The starting design was an antibody Fv set against phospholipase A2 from the frog Engystomops pustulosus, with VL lying over the target's N-terminal helices and VH mainly over a segment near its C-terminus.

Target sequence: MVVGAQATTLQFTEMINQMTKRSAVAYAFYGCHCGLGKKGVPLDAIDRCCHRQDCCYEELRQRGCFPITQTYKFSISLGTVVCDDTDLNGCARLTCLCDQRASLCFDQFDNYFSKSNSYNILRLNCRGNEPPCEL

Starting design: VH: EVQLQQSGPELVKPGASVKMSCKASGYTSDENEYHWVKQKPGQGLEWIGFIIFKKNIIKYNEKFKGKATLTSDKSSSTAYMELSSLTSKDSAVYYCARDDDDNDDIDYWGQGTTLTVSS VL: DVLMTQTPLSLPVSLGDQASISCRSSQSVGWGGGAYDLEWYLQKPGQSPKLLIYKISSRASGVPDRFSGSGSGTDFTLKISRVEAEDLGVYYCFQKNGFVSTFGGGTKLEIK

Predicted structure:
Amino acid sequence: MVVGAQATTLQFTEMINQMTKRSAVAYAFYGCHCGLGKKGVPLDAIDRCCHRQDCCYEELRQRGCFPITQTYKFSISLGTVVCDDTDLNGCARLTCLCDQRASLCFDQFDNYFSKSNSYNILRLNCRGNEPPCEL
Amino acid sequence: EVQLQQSGPELVKPGASVKMSCKASGYTSDENEYHWVKQKPGQGLEWIGFIIFKKNIIKYNEKFKGKATLTSDKSSSTAYMELSSLTSKDSAVYYCARDDDDNDDIDYWGQGTTLTVSS
Amino acid sequence: DVLMTQTPLSLPVSLGDQASISCRSSQSVGWGGGAYDLEWYLQKPGQSPKLLIYKISSRASGVPDRFSGSGSGTDFTLKISRVEAEDLGVYYCFQKNGFVSTFGGGTKLEIK
Repeated sequence: MVVGAQATTLQFTEMINQMTKRSAVAYAFYGCHCGLGKKGVPLDAIDRCCHRQDCCYEELRQRGCFPITQTYKFSISLGTVVCDDTDLNGCARLTCLCDQRASLCFDQFDNYFSKSNSYNILRLNCRGNEPPCEL
Repeated sequence: EVQLQQSGPELVKPGASVKMSCKASGYTSDENEYHWVKQKPGQGLEWIGFIIFKKNIIKYNEKFKGKATLTSDKSSSTAYMELSSLTSKDSAVYYCARDDDDNDDIDYWGQGTTLTVSS
Repeated sequence: DVLMTQTPLSLPVSLGDQASISCRSSQSVGWGGGAYDLEWYLQKPGQSPKLLIYKISSRASGVPDRFSGSGSGTDFTLKISRVEAEDLGVYYCFQKNGFVSTFGGGTKLEIK
């Protein structure tokens, strides 16, 4: 059974649903950096989680990975995400780790979640210089 | 306890407009999603759209763009829906519904407003 | 536009039987093309709809454990392990895809 180019998004969707109290839909167009499109200063802590994930993905692209289409194996153990791919330097493992960090970040900073920053598909309020990728 | 109180039934002529209301009581936030849903007699549910009062974020089902206009009054915790250019196809019960603050699910429903459009 | 198709349209059951209601979306959607979520509602005669299941499989507060949701991709199922008289009414699935939401056509659960 083939899911096509959306396999990573289905896995990340499930990870968010399991790791946060919110639906993955809540994050799909959040702020300026969640989902597709990257523009401006992140609006809040949740948006910064996505900016860090974008940076994580960019590093993987420079290694020759394609994180958006990369499938991986994960499980939930003791309330946290475990990345199960055995090749520690493979694209599957590394993509899972980017997504793991994002999902944990969403849960950790849920106090800052603002519904008014959801559904921000046009990004008209996204201004200023995007922070450099560090960490 | 959160409750949504909708305005009373409306009987109107074709071509008119109507504006109905949905007032929240109990715990309220300007970040809640207020959804509107249509149900024609003996038929299923049809999603119209939602409004978030903070920053006036509005989304519509494409079928209802131009028919429905969603607005709000933050100070009274009231959502409004205006339906324009009414025809008999607009006769239905209209529900408002609101999400829960903690999990984004639609947990609270109003009693419905019955709209009858007759010539 | 995402179309949600429920089957069956009418589901006659005896009290105590298992019931199964299917909901299928016209499009497989993922996070890059919009995340999705699926909810189930029950509308009893003369009442407003009431949430049963959210996030595909989580029961809403006060919903008995005889209700369970499952599925992924385009295919979703609501199961009732032992139907009781209070379960009668019309069941709707509801999808959210990050911007636009759609109800299924409904499944009437009735005693036969």

Every structure and outcome here came from model prediction, not from experiment. Numbering is sequential along each chain; residues marked VH or VL belong to the antibody, and unmarked ones to the target.

VH Glu33, VH Asp99 and VH Asp104 formed salt bridges with Lys115, while VH Phe50 and VH Ile52 lay against Tyr119. In CDR-L1, VL Trp31 contacted Thr9, Phe12, Ala28 and Gly35. VL Lys55 hydrogen-bonded to the backbone of Asn17 and Thr20.

Mutant 1 combined VH I52W, VL W31F and VL G32F. The isoleucine had contacted Lys115 and Tyr119, the tryptophan had covered the Phe12 patch, and the glycine had grazed Thr9 and Leu36. The predicted effect on affinity was strongly detrimental. VH Trp52 added Ser116, but VL Phe31 held no steady contact and VL Phe32 reached only Ala7, suggesting that CDR-L1 had lost its anchor.

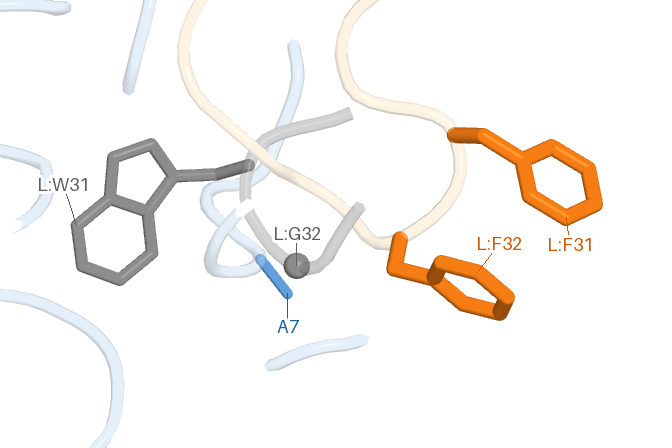
VL W31F and VL G32F near Ala7, with the old binder laid onto the new pose (old side chains gray, new ones orange, target residues blue). Only one of the repeated predictions is pictured each time, with dashes for its possible hydrogen bonds; the text counts only contacts that most of the models share.

Mutant 2 repeated VL W31F and VL G32F, this time with VL Y36F, whose tyrosine had rested on Leu10. The set was evaluated for binding, and the computed call was favorable; it became the working design. VL Phe31 settled among Phe12, Ile16, Tyr27, Ala28 and Gly35, VL Phe32 met Gly35, Leu36 and Tyr57, and VL Phe36 made only glancing contact. Two rings covering largely nonpolar surface probably helped. Since mutant 1 had the same pair, their seating apparently depended on the accompanying mutation.

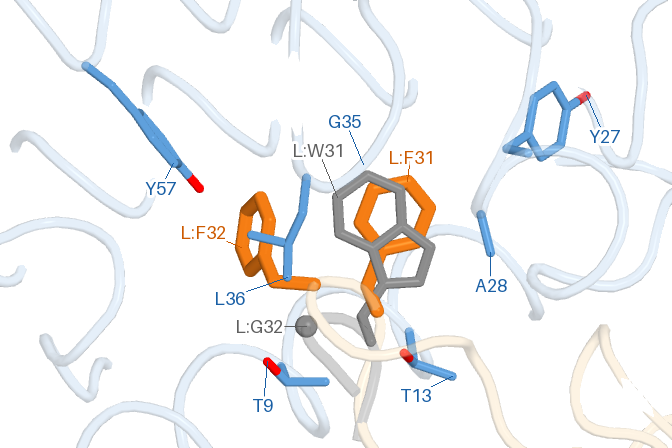
VL W31F and VL G32F with Thr9, Thr13, Tyr27, Ala28, Gly35, Leu36 and Tyr57.

Mutant 3 carried VH E31R and VH D101G. The glutamate had hydrogen-bonded to Ser114 and the Lys115 backbone; the aspartate had brushed Lys21 and Arg22. In summary, predicted binding moved sharply downward. The complex could not be placed with confidence. Removing two acids and adding an arginine plausibly suited this basic surface poorly.

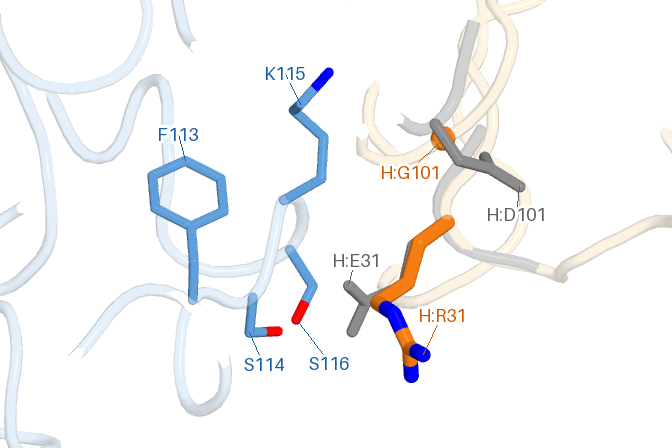
VH E31R and VH D101G laid onto the earlier pose, with Phe113, Ser114, Lys115 and Ser116.

Mutant 4 introduced VH N103T, VL G30S and VL F32G. The asparagine had skimmed Lys21 and Arg22, the glycine had skimmed the first helix, and the phenylalanine had contacted Gly35, Leu36 and Tyr57. The expected effect on affinity was detrimental. VL Ser30 gained Leu10 and VH Thr103 stayed peripheral, while VL Gly32 hardly reached Leu36. Losing the ring was the likeliest cost.

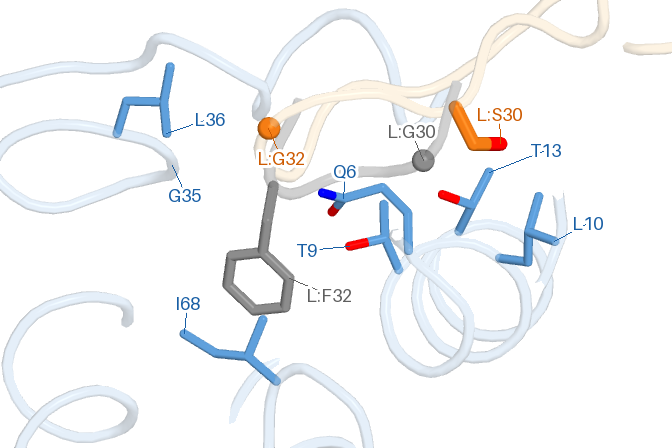
VL F32G and VL G30S with Gln6, Thr9, Leu10, Thr13, Gly35, Leu36 and Ile68.

Mutant 5 combined VH D99Q, VL F31W and VL K55V. The old residues had supplied, respectively, a salt bridge to Lys115, packing in the Phe12 patch, and hydrogen bonds to the backbone of Asn17, Thr20 and Arg22. The call on modelled binding was strongly unfavorable. No reliable pose emerged. Glutamine lacks the charge and valine the side-chain donor for those polar contacts, but blame could not be apportioned.

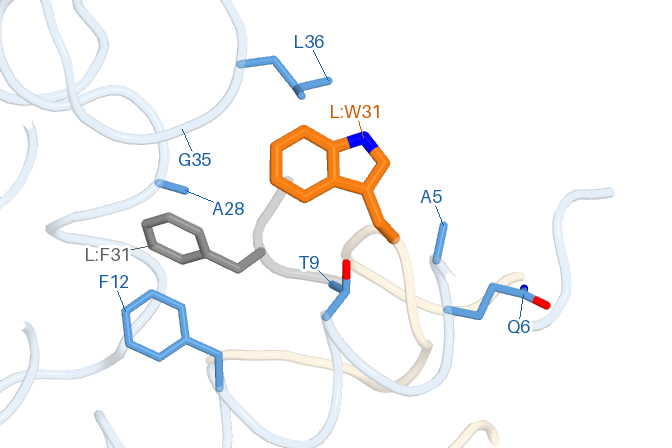
VL F31W laid onto the earlier pose, near Thr9, Phe12, Ala28, Gly35 and Leu36.

Mutant 6 paired VH D102E with VL V29S, replacing residues that had only grazed Lys21 and Leu10, respectively. Predicted binding showed no clear direction, and the working design stood. VH Glu102 formed a salt bridge with Lys21, and VL Ser29 brushed Gln6. The new ion pair may have gained little over contact with water.

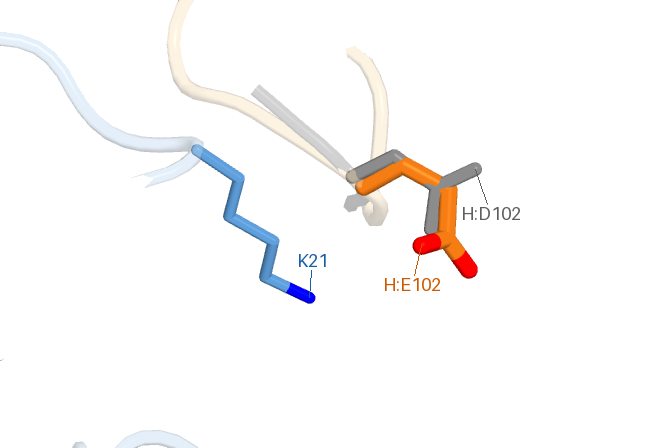
VH D102E beside Lys21.

Mutant 7 carried VH K55G and VL G33D. The lysine had contacted Ser116 and hydrogen-bonded to Asn117; the glycine had scarcely met Leu36. The computed effect on affinity was beneficial, and both mutations entered the working design. VH Gly55 held no steady contact, but VL Asp33 hydrogen-bonded to Thr8, which VL Phe32 now also touched. Better seating of CDR-L1 or less positive charge near Lys115 could have explained the gain.

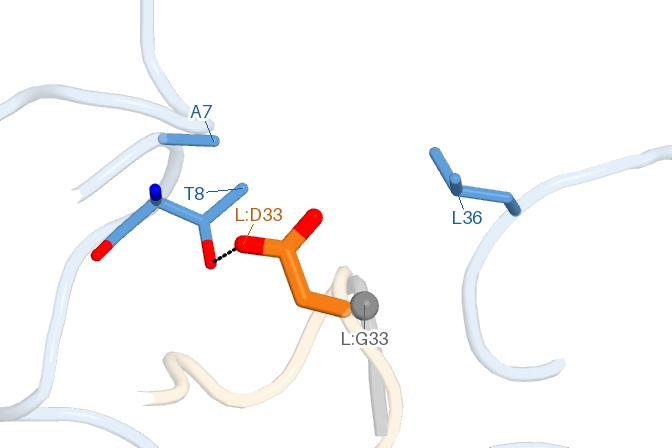
VL G33D with Ala7, Thr8 and Leu36.

Mutant 8 introduced VH D102Y, VL Q27F and VL V29Y. The aspartate had grazed Lys21 and the valine Leu10, while the glutamine had no stable partner. On evaluation for binding, the prediction was strongly unfavorable. VL Phe27 reached Met1, but neither tyrosine made firm contact, and VL Phe31 lost Phe12, Ile16 and Tyr27. The added bulk seemed to have unseated that ring.

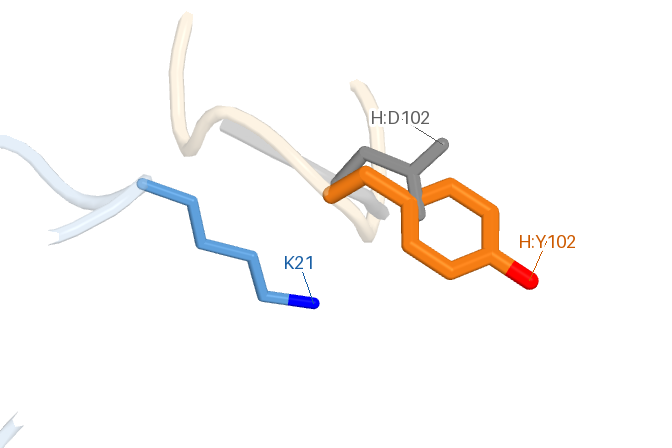
VH D102Y beside Lys21.

Mutant 9 paired VL F31Y with VL D37H. The phenylalanine had sat among Phe12, Ile16, Ala24, Tyr27 and Ala28, and the aspartate had hydrogen-bonded to Ser23. The direction of expected binding was steeply downward. There was no trustworthy pose to inspect. A hydroxyl may have been costly to bury in that nonpolar pocket, though the histidine could also have been responsible.

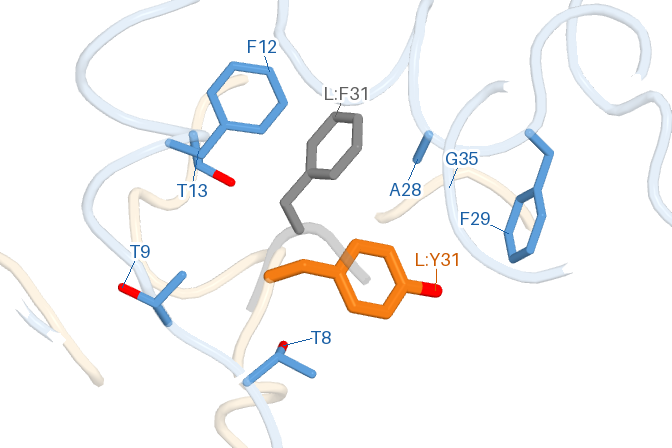
VL F31Y laid onto the earlier pose, with Thr8, Thr9, Phe12, Thr13, Ala28, Phe29 and Gly35.

Mutant 10 combined VH I57F, VL G30A and VL F31V. The isoleucine had touched Ser116, the glycine had skirted the first helix, and the phenylalanine had occupied the Phe12 pocket. The modelled effect on affinity was severely detrimental. The pose shifted: VH Phe57 met Tyr119, while neither VL Ala30 nor VL Val31 kept steady contact. Valine was probably too short to replace the ring.

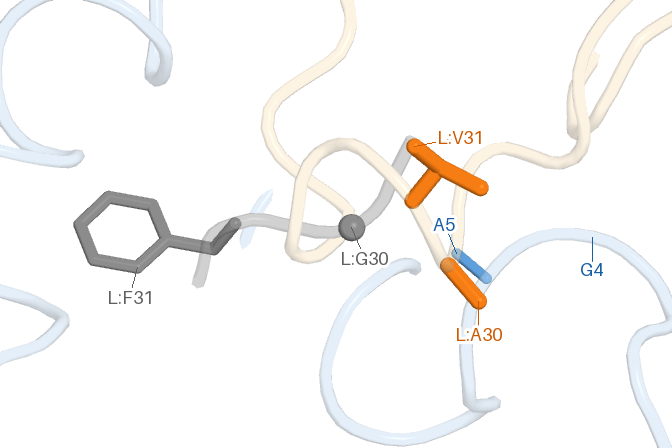
VL F31V and VL G30A near Gly4 and Ala5, with the old binder laid onto the new pose.

Mutant 11 carried VH D101G, VL F32G and VL G98P. The aspartate had brushed Lys21 and Arg22; the phenylalanine's partners had included Leu36, Tyr57 and Ile68; the glycine had hovered by Val25, Phe29, Tyr119 and Ile121. The call on predicted binding was strongly unfavorable. VL Pro98 contacted Val25 and Phe29, but VL Gly32 was disengaged and VL Phe31 lost Phe12 and Ile16. The second ring may have helped hold the first in place.

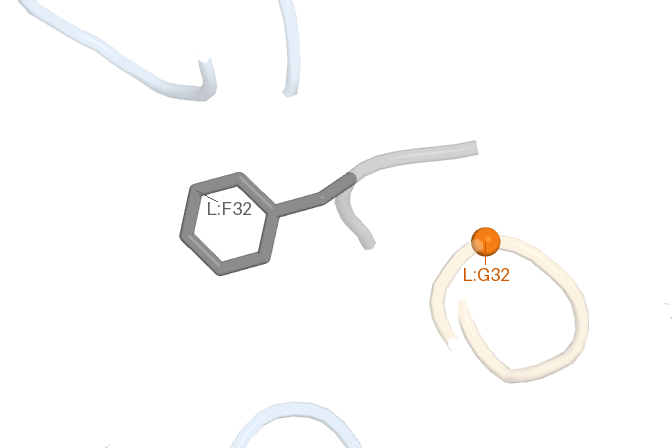
VL F32G, with the old binder laid onto the new pose and no target residue close enough to draw.

Mutant 12 introduced VH F50R, VL V29N and VL G98L. The phenylalanine had rested on Tyr119, the valine had grazed Leu10, and the glycine had faced Val25, Phe29, Tyr119 and Ile121 with little contact. In summary, computed binding moved upward, and this became the working design. VL Leu98 packed against that whole group, VH Arg50 retained Tyr119, and the VL Asn29 backbone hydrogen-bonded to Thr13. Filling a hydrophobic gap with leucine was a plausible reason, although no mutant isolated it.

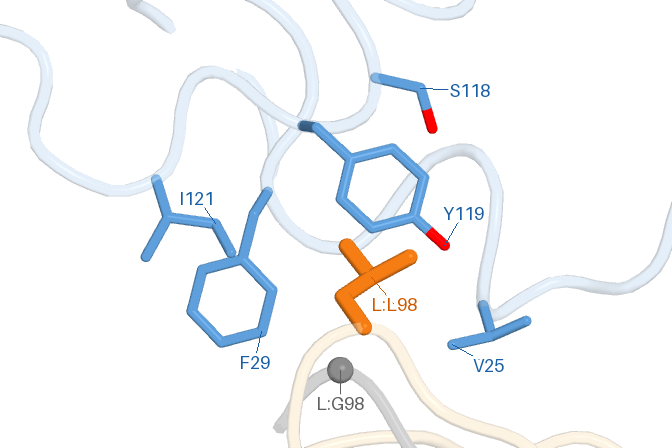
VL G98L with Val25, Phe29, Ser118, Tyr119 and Ile121.

Mutant 13 combined VL S28T, VL G30S and VL F32M. The serine and glycine had lightly touched the helix around Leu10, and the phenylalanine had contacted Thr9, Gly35, Leu36, Tyr57 and Ile68. The predicted effect on affinity was strongly detrimental. VL Thr28 met Leu10 and VL Ser30 hydrogen-bonded to Thr9, but VL Met32 missed Gly35 and Tyr57, and some VH contacts with Lys115 and Tyr119 disappeared. Flexible methionine was perhaps a poor substitute for a flat ring.

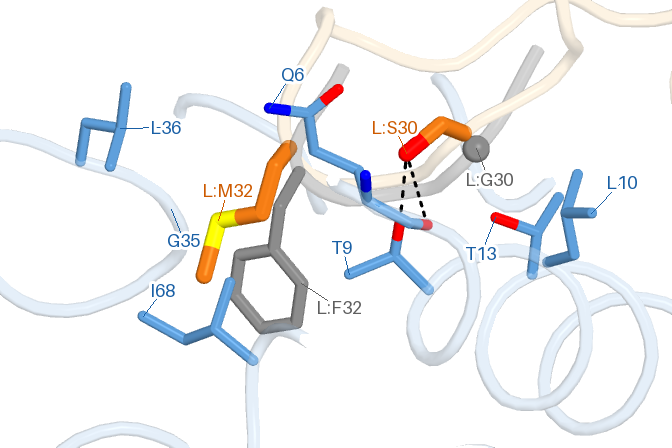
VL F32M and VL G30S with Gln6, Thr9, Leu10, Thr13, Gly35, Leu36 and Ile68.

Mutant 14 carried VH D102S, VL S28A and VL F36D. The aspartate had by now formed a salt bridge with Lys21; the serine had grazed Leu10, and the phenylalanine Ser23 and Val25. The set was evaluated for binding, and the modelled call was unfavorable. All the new residues made only faint contact, and VL Asn29 lost its bond to Thr13. That loss and the missing salt bridge may both have contributed.

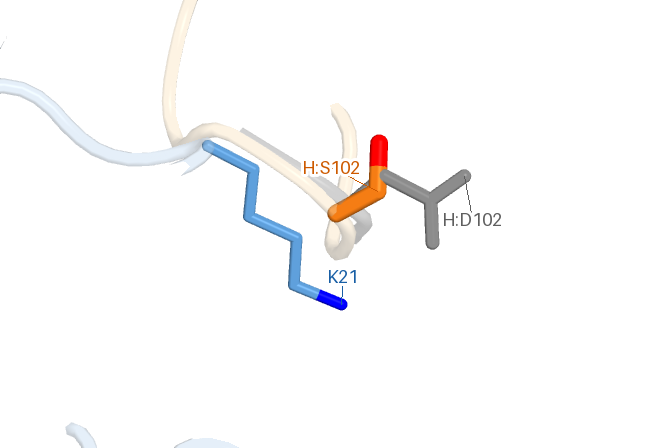
VH D102S beside Lys21.

The best design overall was mutant 12, predicted to bind far better than the start, with a confidently modelled interface. It carried F50R and K55G in VH, and V29N, W31F, G32F, G33D, Y36F and G98L in VL.

Final design: VH: EVQLQQSGPELVKPGASVKMSCKASGYTSDENEYHWVKQKPGQGLEWIGRIIFKGNIIKYNEKFKGKATLTSDKSSSTAYMELSSLTSKDSAVYYCARDDDDNDDIDYWGQGTTLTVSS VL: DVLMTQTPLSLPVSLGDQASISCRSSQSNGFFDGAFDLEWYLQKPGQSPKLLIYKISSRASGVPDRFSGSGSGTDFTLKISRVEAEDLGVYYCFQKNLFVSTFGGGTKLEIK

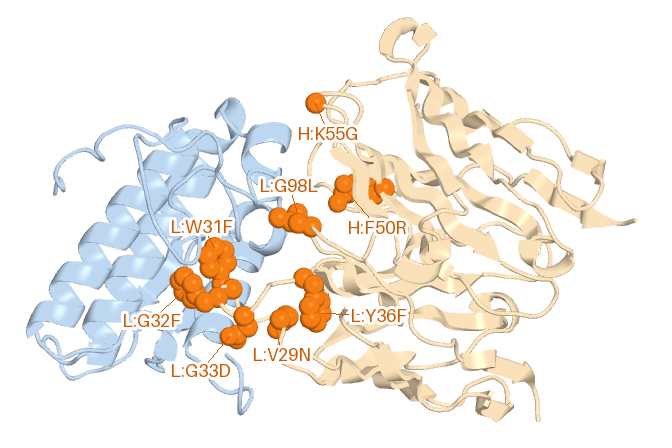
The whole final complex, with the target pale blue, the binder pale orange and side chains that differ from the start as orange spheres.

The predictions favored hydrophobic anchors on VL: phenylalanine at VL 31 against Phe12, Ile16, Tyr27 and Ala28; another at VL 32 against Leu36, Tyr57 and Ile68; and leucine at VL 98 spanning Val25, Phe29, Tyr119 and Ile121. On VH they favored acids, with positions 31, 33, 99, 102 and 104 facing Lys115, Lys21 and Arg22, while positions 50, 52 and 57 packed around Tyr119. VL Lys55 supplied hydrogen bonds to the target backbone. The predictions disfavored mutants that replaced either anchoring phenylalanine, crowded CDR-L1 with more aromatics or removed acids facing the basic residues, even when new contacts appeared elsewhere. Because mutations always came in groups, each single-position preference remained an inference.